# Reading a Predicted Interface: A Helical Minibinder on a DUF2442 Protein

The target was a DUF2442 domain-containing protein from an unclassified *Brevundimonas* bacterium; the sequence shown may be one domain of it. The binder was a small helical protein of 87 residues.

Target sequence: MTTDVVRIRKLQRLGEYRLKLWFSDGRAGEWDFSDLARRGTPVTRPFEDPAYFDRVFLEFGALTWPNGYDWAPEALLADMKAAGVLKVESAAA

Starting binder sequence: SLSREEAERRFKIIGIRLAALSEPPVLNINVLLRIGLKILKKFGVDEVDEQKIIKIIKEILKKYSDPEEIMEEFIKRLTELYFELQQ

The site combined a greasy surface with scattered charges. The target's V5, V43, F60, A62, Y69, W71, A72 and A75 offered mostly nonpolar contact, while its R7 and R39 carried positive charge and its E59, D70 and E74 negative charge. In the starting model, the binder met this surface mainly with the end of helix 1, the loop after it (E23, P24, N28) and helix 2. L21 and E23 also made backbone-to-backbone H-bonds with the target's strand.

Both the structures and the verdicts here were computed; nobody measured binding in the laboratory. Each mutant was compared with the template, meaning the best design so far, and replaced it only if it ranked better.

## 1. L21Y and N30R

With L21Y and N30R, this binder was predicted to grip the target worse, so the starting design remained the template. L21, at the end of helix 1, had lain against the target's V43, G68 and Y69. Y21 kept those contacts and the backbone H-bond with D70, and added N67. At the start of helix 2, R30 gained a salt bridge with the target's E74. Elsewhere, N28 lost its H-bond to E74 and L33 its contact with V5. The added contacts did not explain the poorer result, and the two changes were not separated.

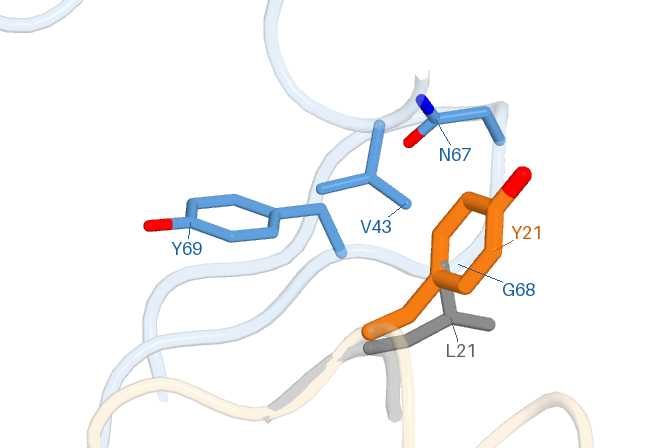
Close-up of L21Y near the target's V43, N67, G68 and Y69, with the old side chain gray, the new one orange and the target's residues blue. The close-ups each come from a single predicted structure, whose polar contacts are dashed; only those that persist from model to model count as bonds in the text.

## 2. L33Y

As far as binding the target goes, L33Y was predicted to be neutral, and the template stayed as it was. In helix 2, L33 had rested on the target's V5. Y33 kept that contact and added an H-bond to R7, which a leucine side chain cannot make. Nearby, the binder's N30 gained contact with V5 and an H-bond to the backbone of V6, but K41 lost its salt bridge with the target's E59. Gains and losses may have roughly cancelled.

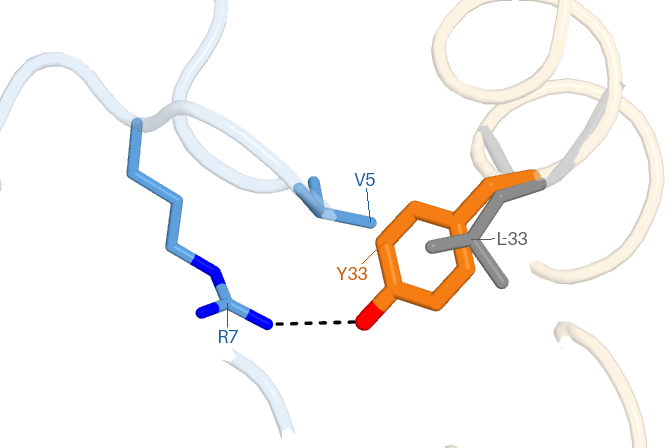
Close-up of L33Y near the target's V5 and R7.

## 3. N30Q

According to the structural model, N30Q increased binding to the target, and this mutant became the new template. N30 had touched only the target's E74. Q30 reached V5 and P73 as well, and its side chain formed an H-bond to the backbone of V6. The one loss listed was K38's contact with E59. A likely reason for the gain is length: glutamine carries the same amide as asparagine on a longer side chain. Because this change was made alone, the predicted improvement belongs to it.

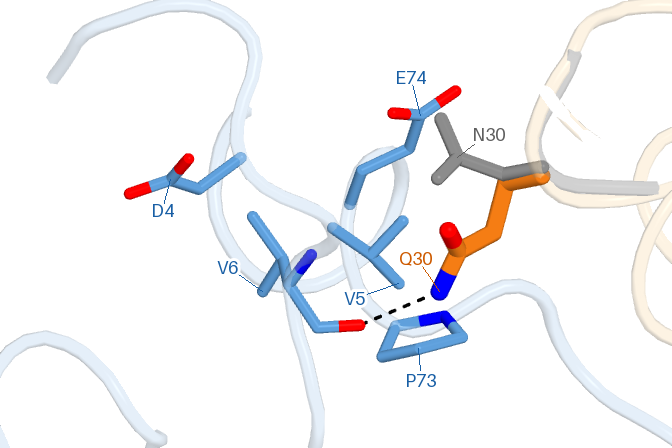
Close-up of N30Q near the target's D4, V5, V6, P73 and E74.

## 4. L21M and R34K

Basically, L21M and R34K together pushed predicted binding downward, and the N30Q template was kept. M21 held the contacts of L21 and added N67. In the middle of helix 2, R34 had formed a salt bridge with the target's D70 while lying along F60, A62 and A72. K34 kept the salt bridge but lost its contact with those three nonpolar residues. Preserving the charge was perhaps not enough without that coverage, though L21M changed too and may share the blame.

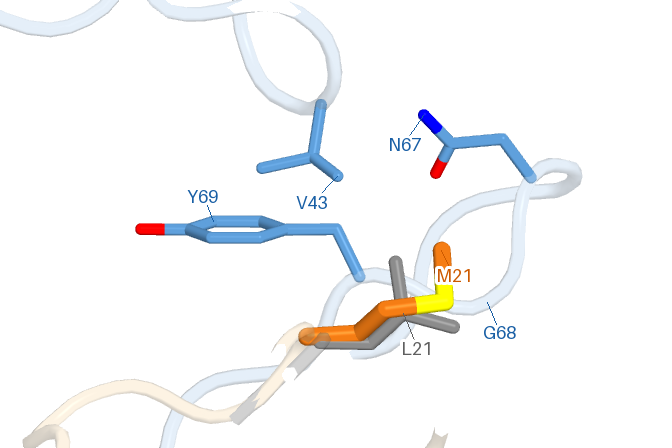
Close-up of L21M near the target's V43, N67, G68 and Y69.

## 5. Q30I and R34V

With Q30I and R34V, this binder was predicted to grip the target far worse, so the template was unchanged. I30 still sat against the target's V5, P73 and E74 but lost the H-bond to V6's backbone. V34 only grazed F60, A62 and D70, and the salt bridge with D70 disappeared. Both new side chains were nonpolar and could not replace the polar contacts, which is a plausible reason for the large drop. The pair cannot be divided into separate effects.

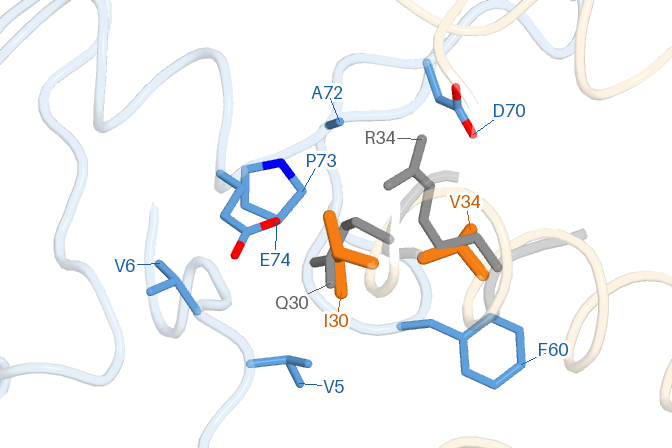
Close-up of Q30I and R34V near the target's V5, V6, F60, D70, A72, P73 and E74.

## 6. L21N, Q30K and L37F

As far as binding the target goes, the combination of L21N, Q30K and L37F was predicted to be strongly detrimental, and the template stayed. In the template, L21 covered V43, G68 and Y69, Q30 bonded to V6's backbone, and L37 rested on F60, all on the target. For the mutant, the model did not settle on a trustworthy placement, so no new contacts can be read. Swapping L21 for polar asparagine may have cost nonpolar contact, but nothing here shows which change did the harm.

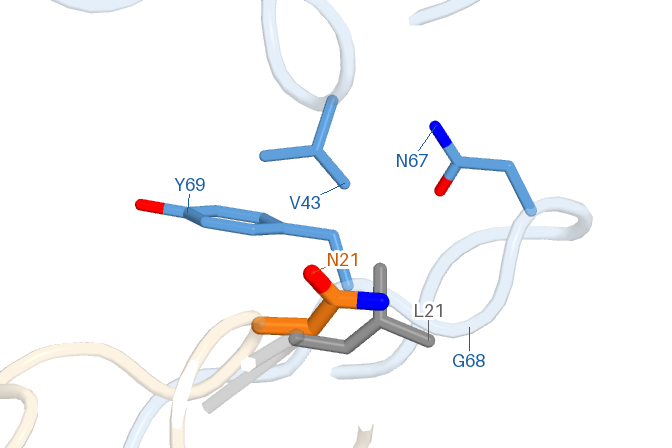
Close-up of L21N near the target's V43, N67, G68 and Y69.

## 7. R34T, K38I and I54Y

According to the structural model, R34T, K38I and I54Y together greatly decreased binding to the target, and the template was retained. R34 and K38, both in helix 2, had each formed a salt bridge with the target's D70; I54, in helix 3, had made only slight contact with V5. The mutant's placement was too uncertain to describe its contacts. Still, neither threonine nor isoleucine carries a charge, so losing both positive partners of D70 is a reasonable suspect. I54Y remains entangled with them.

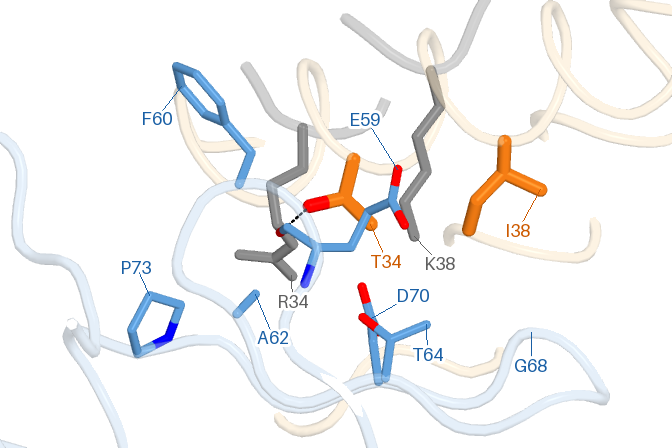
Close-up of R34T and K38I near the target's E59, F60, A62, T64, G68, D70 and P73.

## 8. K58E

Basically, K58E pushed predicted binding nowhere, and the template was kept. K58, in helix 3, had no lasting contact with the target. E58 reversed the charge at this position, yet came only lightly against the target's T2. With so little contact before or after, a neutral result is unsurprising. This change was tested alone, so the mutant gives a useful baseline for K58E on this template.

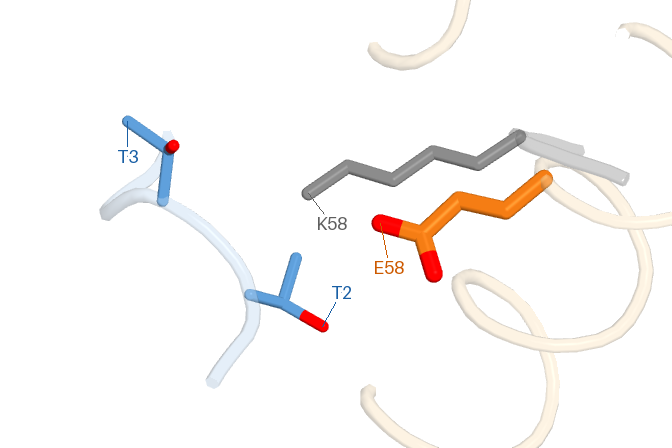
Close-up of K58E near the target's T2 and T3.

## 9. R17E, E23Q and I54G

With R17E, E23Q and I54G, this binder was predicted to grip the target worse, and the template remained in place. In the loop after helix 1, E23 had paired its charge with the target's R39. Q23 still formed H-bonds to R39 and Y69, lay against Y69 and W71, and kept its backbone H-bonds with D70 and A72. What it lost was the negative charge, a likely weakness opposite an arginine. R17 and I54 also gave up slight contacts, with N67 and V5, so the cause was not isolated.

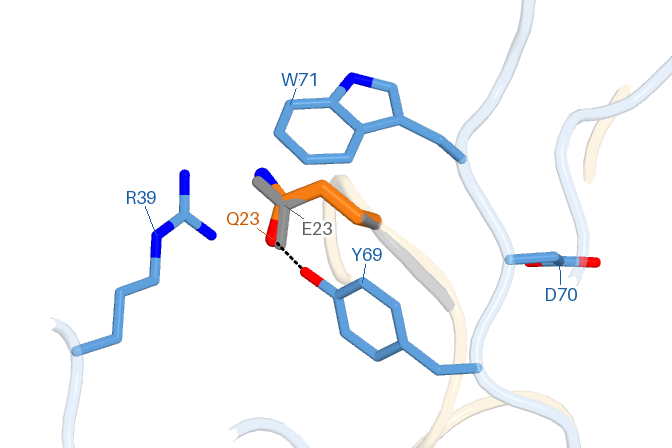
Close-up of E23Q near the target's R39, Y69, D70 and W71.

## 10. L21S and Q30F

As far as binding the target goes, L21S and Q30F together were predicted to be neutral, so the template did not change. S21 gave up nonpolar contact with the target's V43, G68 and Y69, but its side chain bonded to G68's backbone and the backbone H-bond with D70 survived. F30 lay against T3 and E74 and lost the H-bond to V6's backbone. The binder's K58 gained an H-bond to T3, while R34 lost contact with F60. One change may have offset the other, so neither can be called harmless by itself.

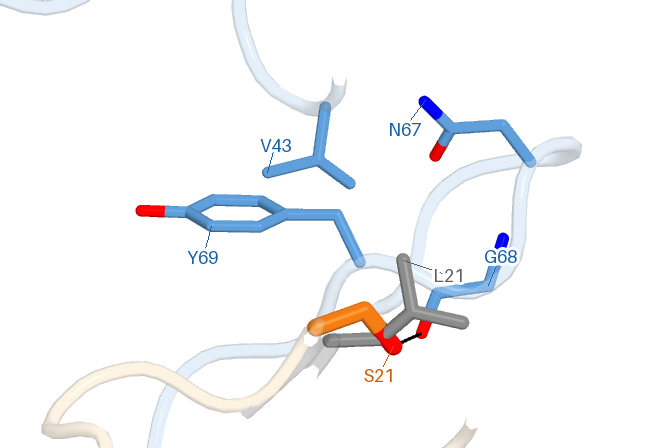
Close-up of L21S near the target's V43, N67, G68 and Y69.

## 11. L18N and K58E

According to the structural model, L18N and K58E together increased binding to the target, and this mutant became the new template. Residue 18, in helix 1, had no lasting target contact as leucine or asparagine. E58 now formed an H-bond to the target's T3, while N28 lost its H-bond to E74. K58E alone had been neutral on the same template, so the gain seems to need L18N, either by itself or in combination. The contacts do not show how a residue away from the target would help.

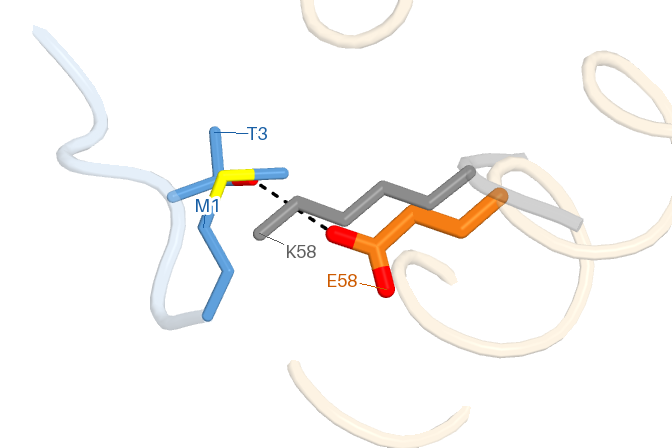
Close-up of K58E near the target's M1 and T3.

## 12. P24G and P25G

Basically, P24G and P25G together pushed predicted binding downward, and the template with N30Q, L18N and K58E was kept. In the loop before helix 2, P24 had rested against the target's A75. G24 merely brushed A72 and A75, and G25 touched A72 lightly. Several contacts appeared elsewhere: S22 bonded to D70, N28 to E74, and Q30 met V6. R34, however, lost its contact with A72. Glycine has no side chain to cover an alanine, which may have mattered more than the new H-bonds.

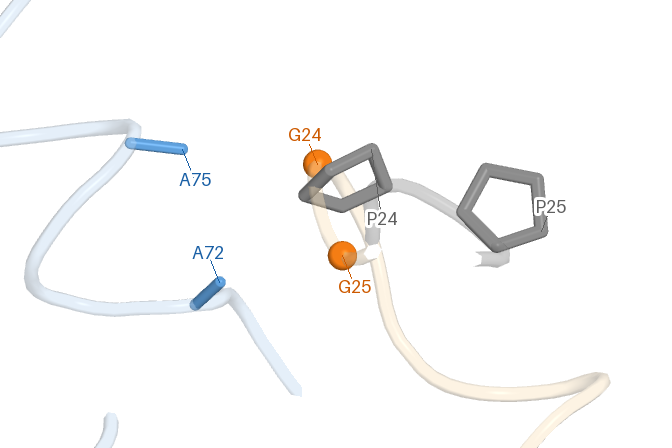
Close-up of P24G and P25G near the target's A72 and A75.

## 13. I13E, P24G and Q51N

With I13E, P24G and Q51N, this binder was predicted to grip the target far worse, and the template stayed. G24 again made only light contact with the target's A72 and A75, although P25 now lay against A75 and the H-bonds from S22 to D70 and N28 to E74 were present. Q51, in helix 3, lost a faint contact with T3. I13, in helix 1, did not touch the target before or after. Putting a charge in place of a greasy side chain there may have disturbed the binder itself, but the contacts cannot confirm it.

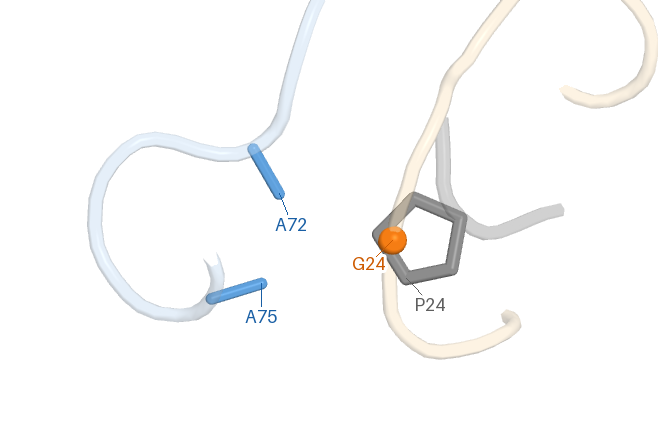
Close-up of P24G near the target's A72 and A75.

## 14. I29V and Q86I

As far as binding the target goes, I29V and Q86I were predicted to be neutral together, and the template was unchanged. Near the start of helix 2, I29 had brushed the target's T3; V29 made firmer contact with it. E58 also gained an H-bond to T3's backbone. Residue 86, in helix 4, stayed clear of the target throughout. Valine and isoleucine are both nonpolar and similar in shape, which fits the small effect.

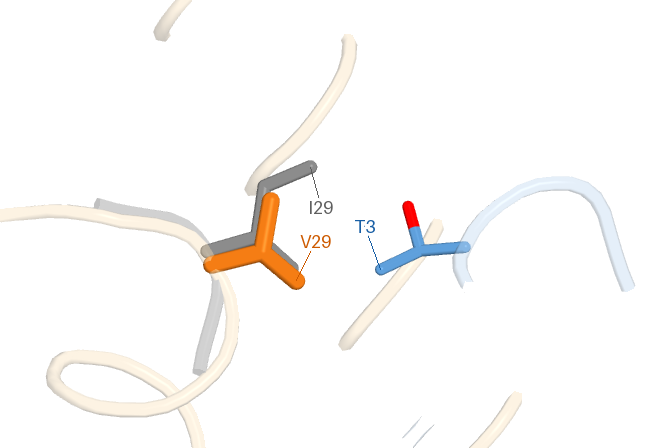
Close-up of I29V near the target's T3.

## 15. P24G

According to the structural model, P24G decreased binding to the target, so the template was kept. Here the change stood alone. G24 lost P24's contact with the target's A75 and only skimmed A72, while R34 lost its own contact with A72. S22 gained an H-bond to D70 and N28 one to E74, yet the prediction still fell. The missing proline side chain is the simplest explanation, and this mutant ties the loss to position 24 itself.

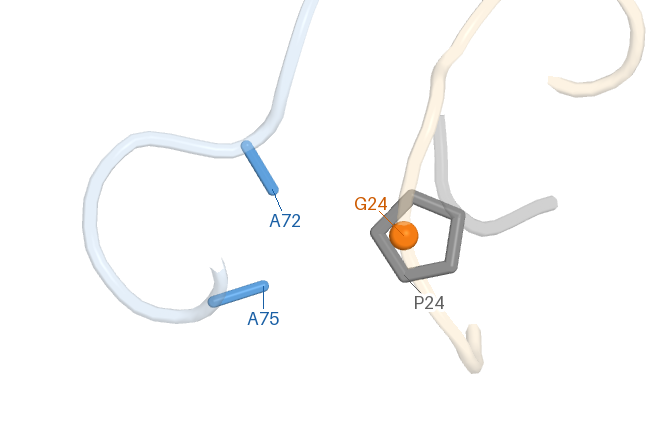
Close-up of P24G near the target's A72 and A75.

## 16. P25G, V31L and F43Y

Basically, P25G, V31L and F43Y together pushed predicted binding upward, and this mutant became the new template. None of the three new residues held lasting contact with the target; V31 had only brushed E74 before. P24 was still proline. Elsewhere, S22 bonded to D70, N28 to E74, and Q30 met V6, while R34 lost contact with A72. The same shifts had accompanied P24G and P25G in a poorer mutant, so they cannot explain the gain alone. Which of the three changes helped remains unknown.

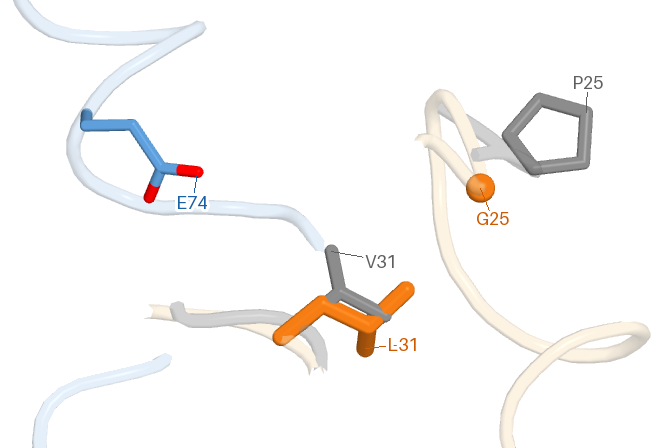
Close-up of V31L and P25G near the target's E74.

## The best design

The last mutant was the overall best, and was predicted to bind far better than the starting design. It carried L18N, P25G, N30Q, V31L, F43Y and K58E.

Final binder sequence: SLSREEAERRFKIIGIRNAALSEPGVLNIQLLLRIGLKILKKYGVDEVDEQKIIKIIEEILKKYSDPEEIMEEFIKRLTELYFELQQ

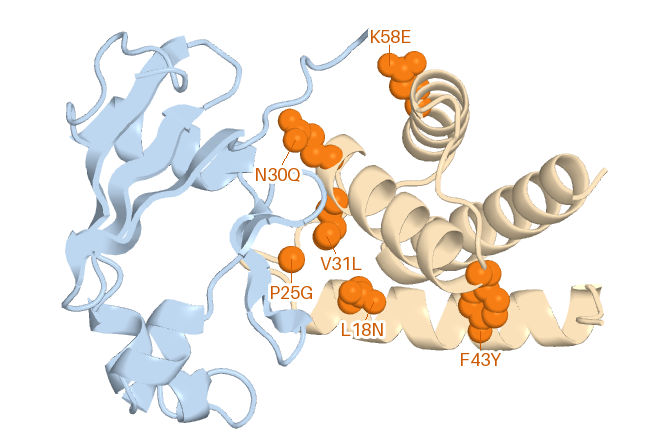
The whole final complex, target pale blue and binder pale orange, with the side chains that differ from the start as orange spheres.

## What this target wants from a binder

The clearest lessons came from changes tested alone. At position 30, the predictions favored glutamine over asparagine, with a side chain long enough to meet the target's V5 and bond to V6's backbone. At position 24, they favored proline against A75 and disfavored glycine.

At position 34, they favored arginine, which paired with D70 while covering F60 and A62. Lysine, valine and threonine all appeared in poorer mutants, but always alongside other changes. The same doubt applies to E23 opposite R39, and to K38 beside E59 and D70: keeping the charge looks prudent, not proven.

Nonpolar side chains suited L21 against V43 and L37 against F60, though serine at 21 was tolerated alongside Q30F. Position 33 accepted leucine or tyrosine against V5. E50 paired with R7 but was never varied.

The predictions therefore favor matching the target's charges, covering its nonpolar patches, and avoiding uncharged replacements at 34 or glycine at 24. They also warn against judging by contacts alone, since two of the improved mutants included changes at residues that never touched the target.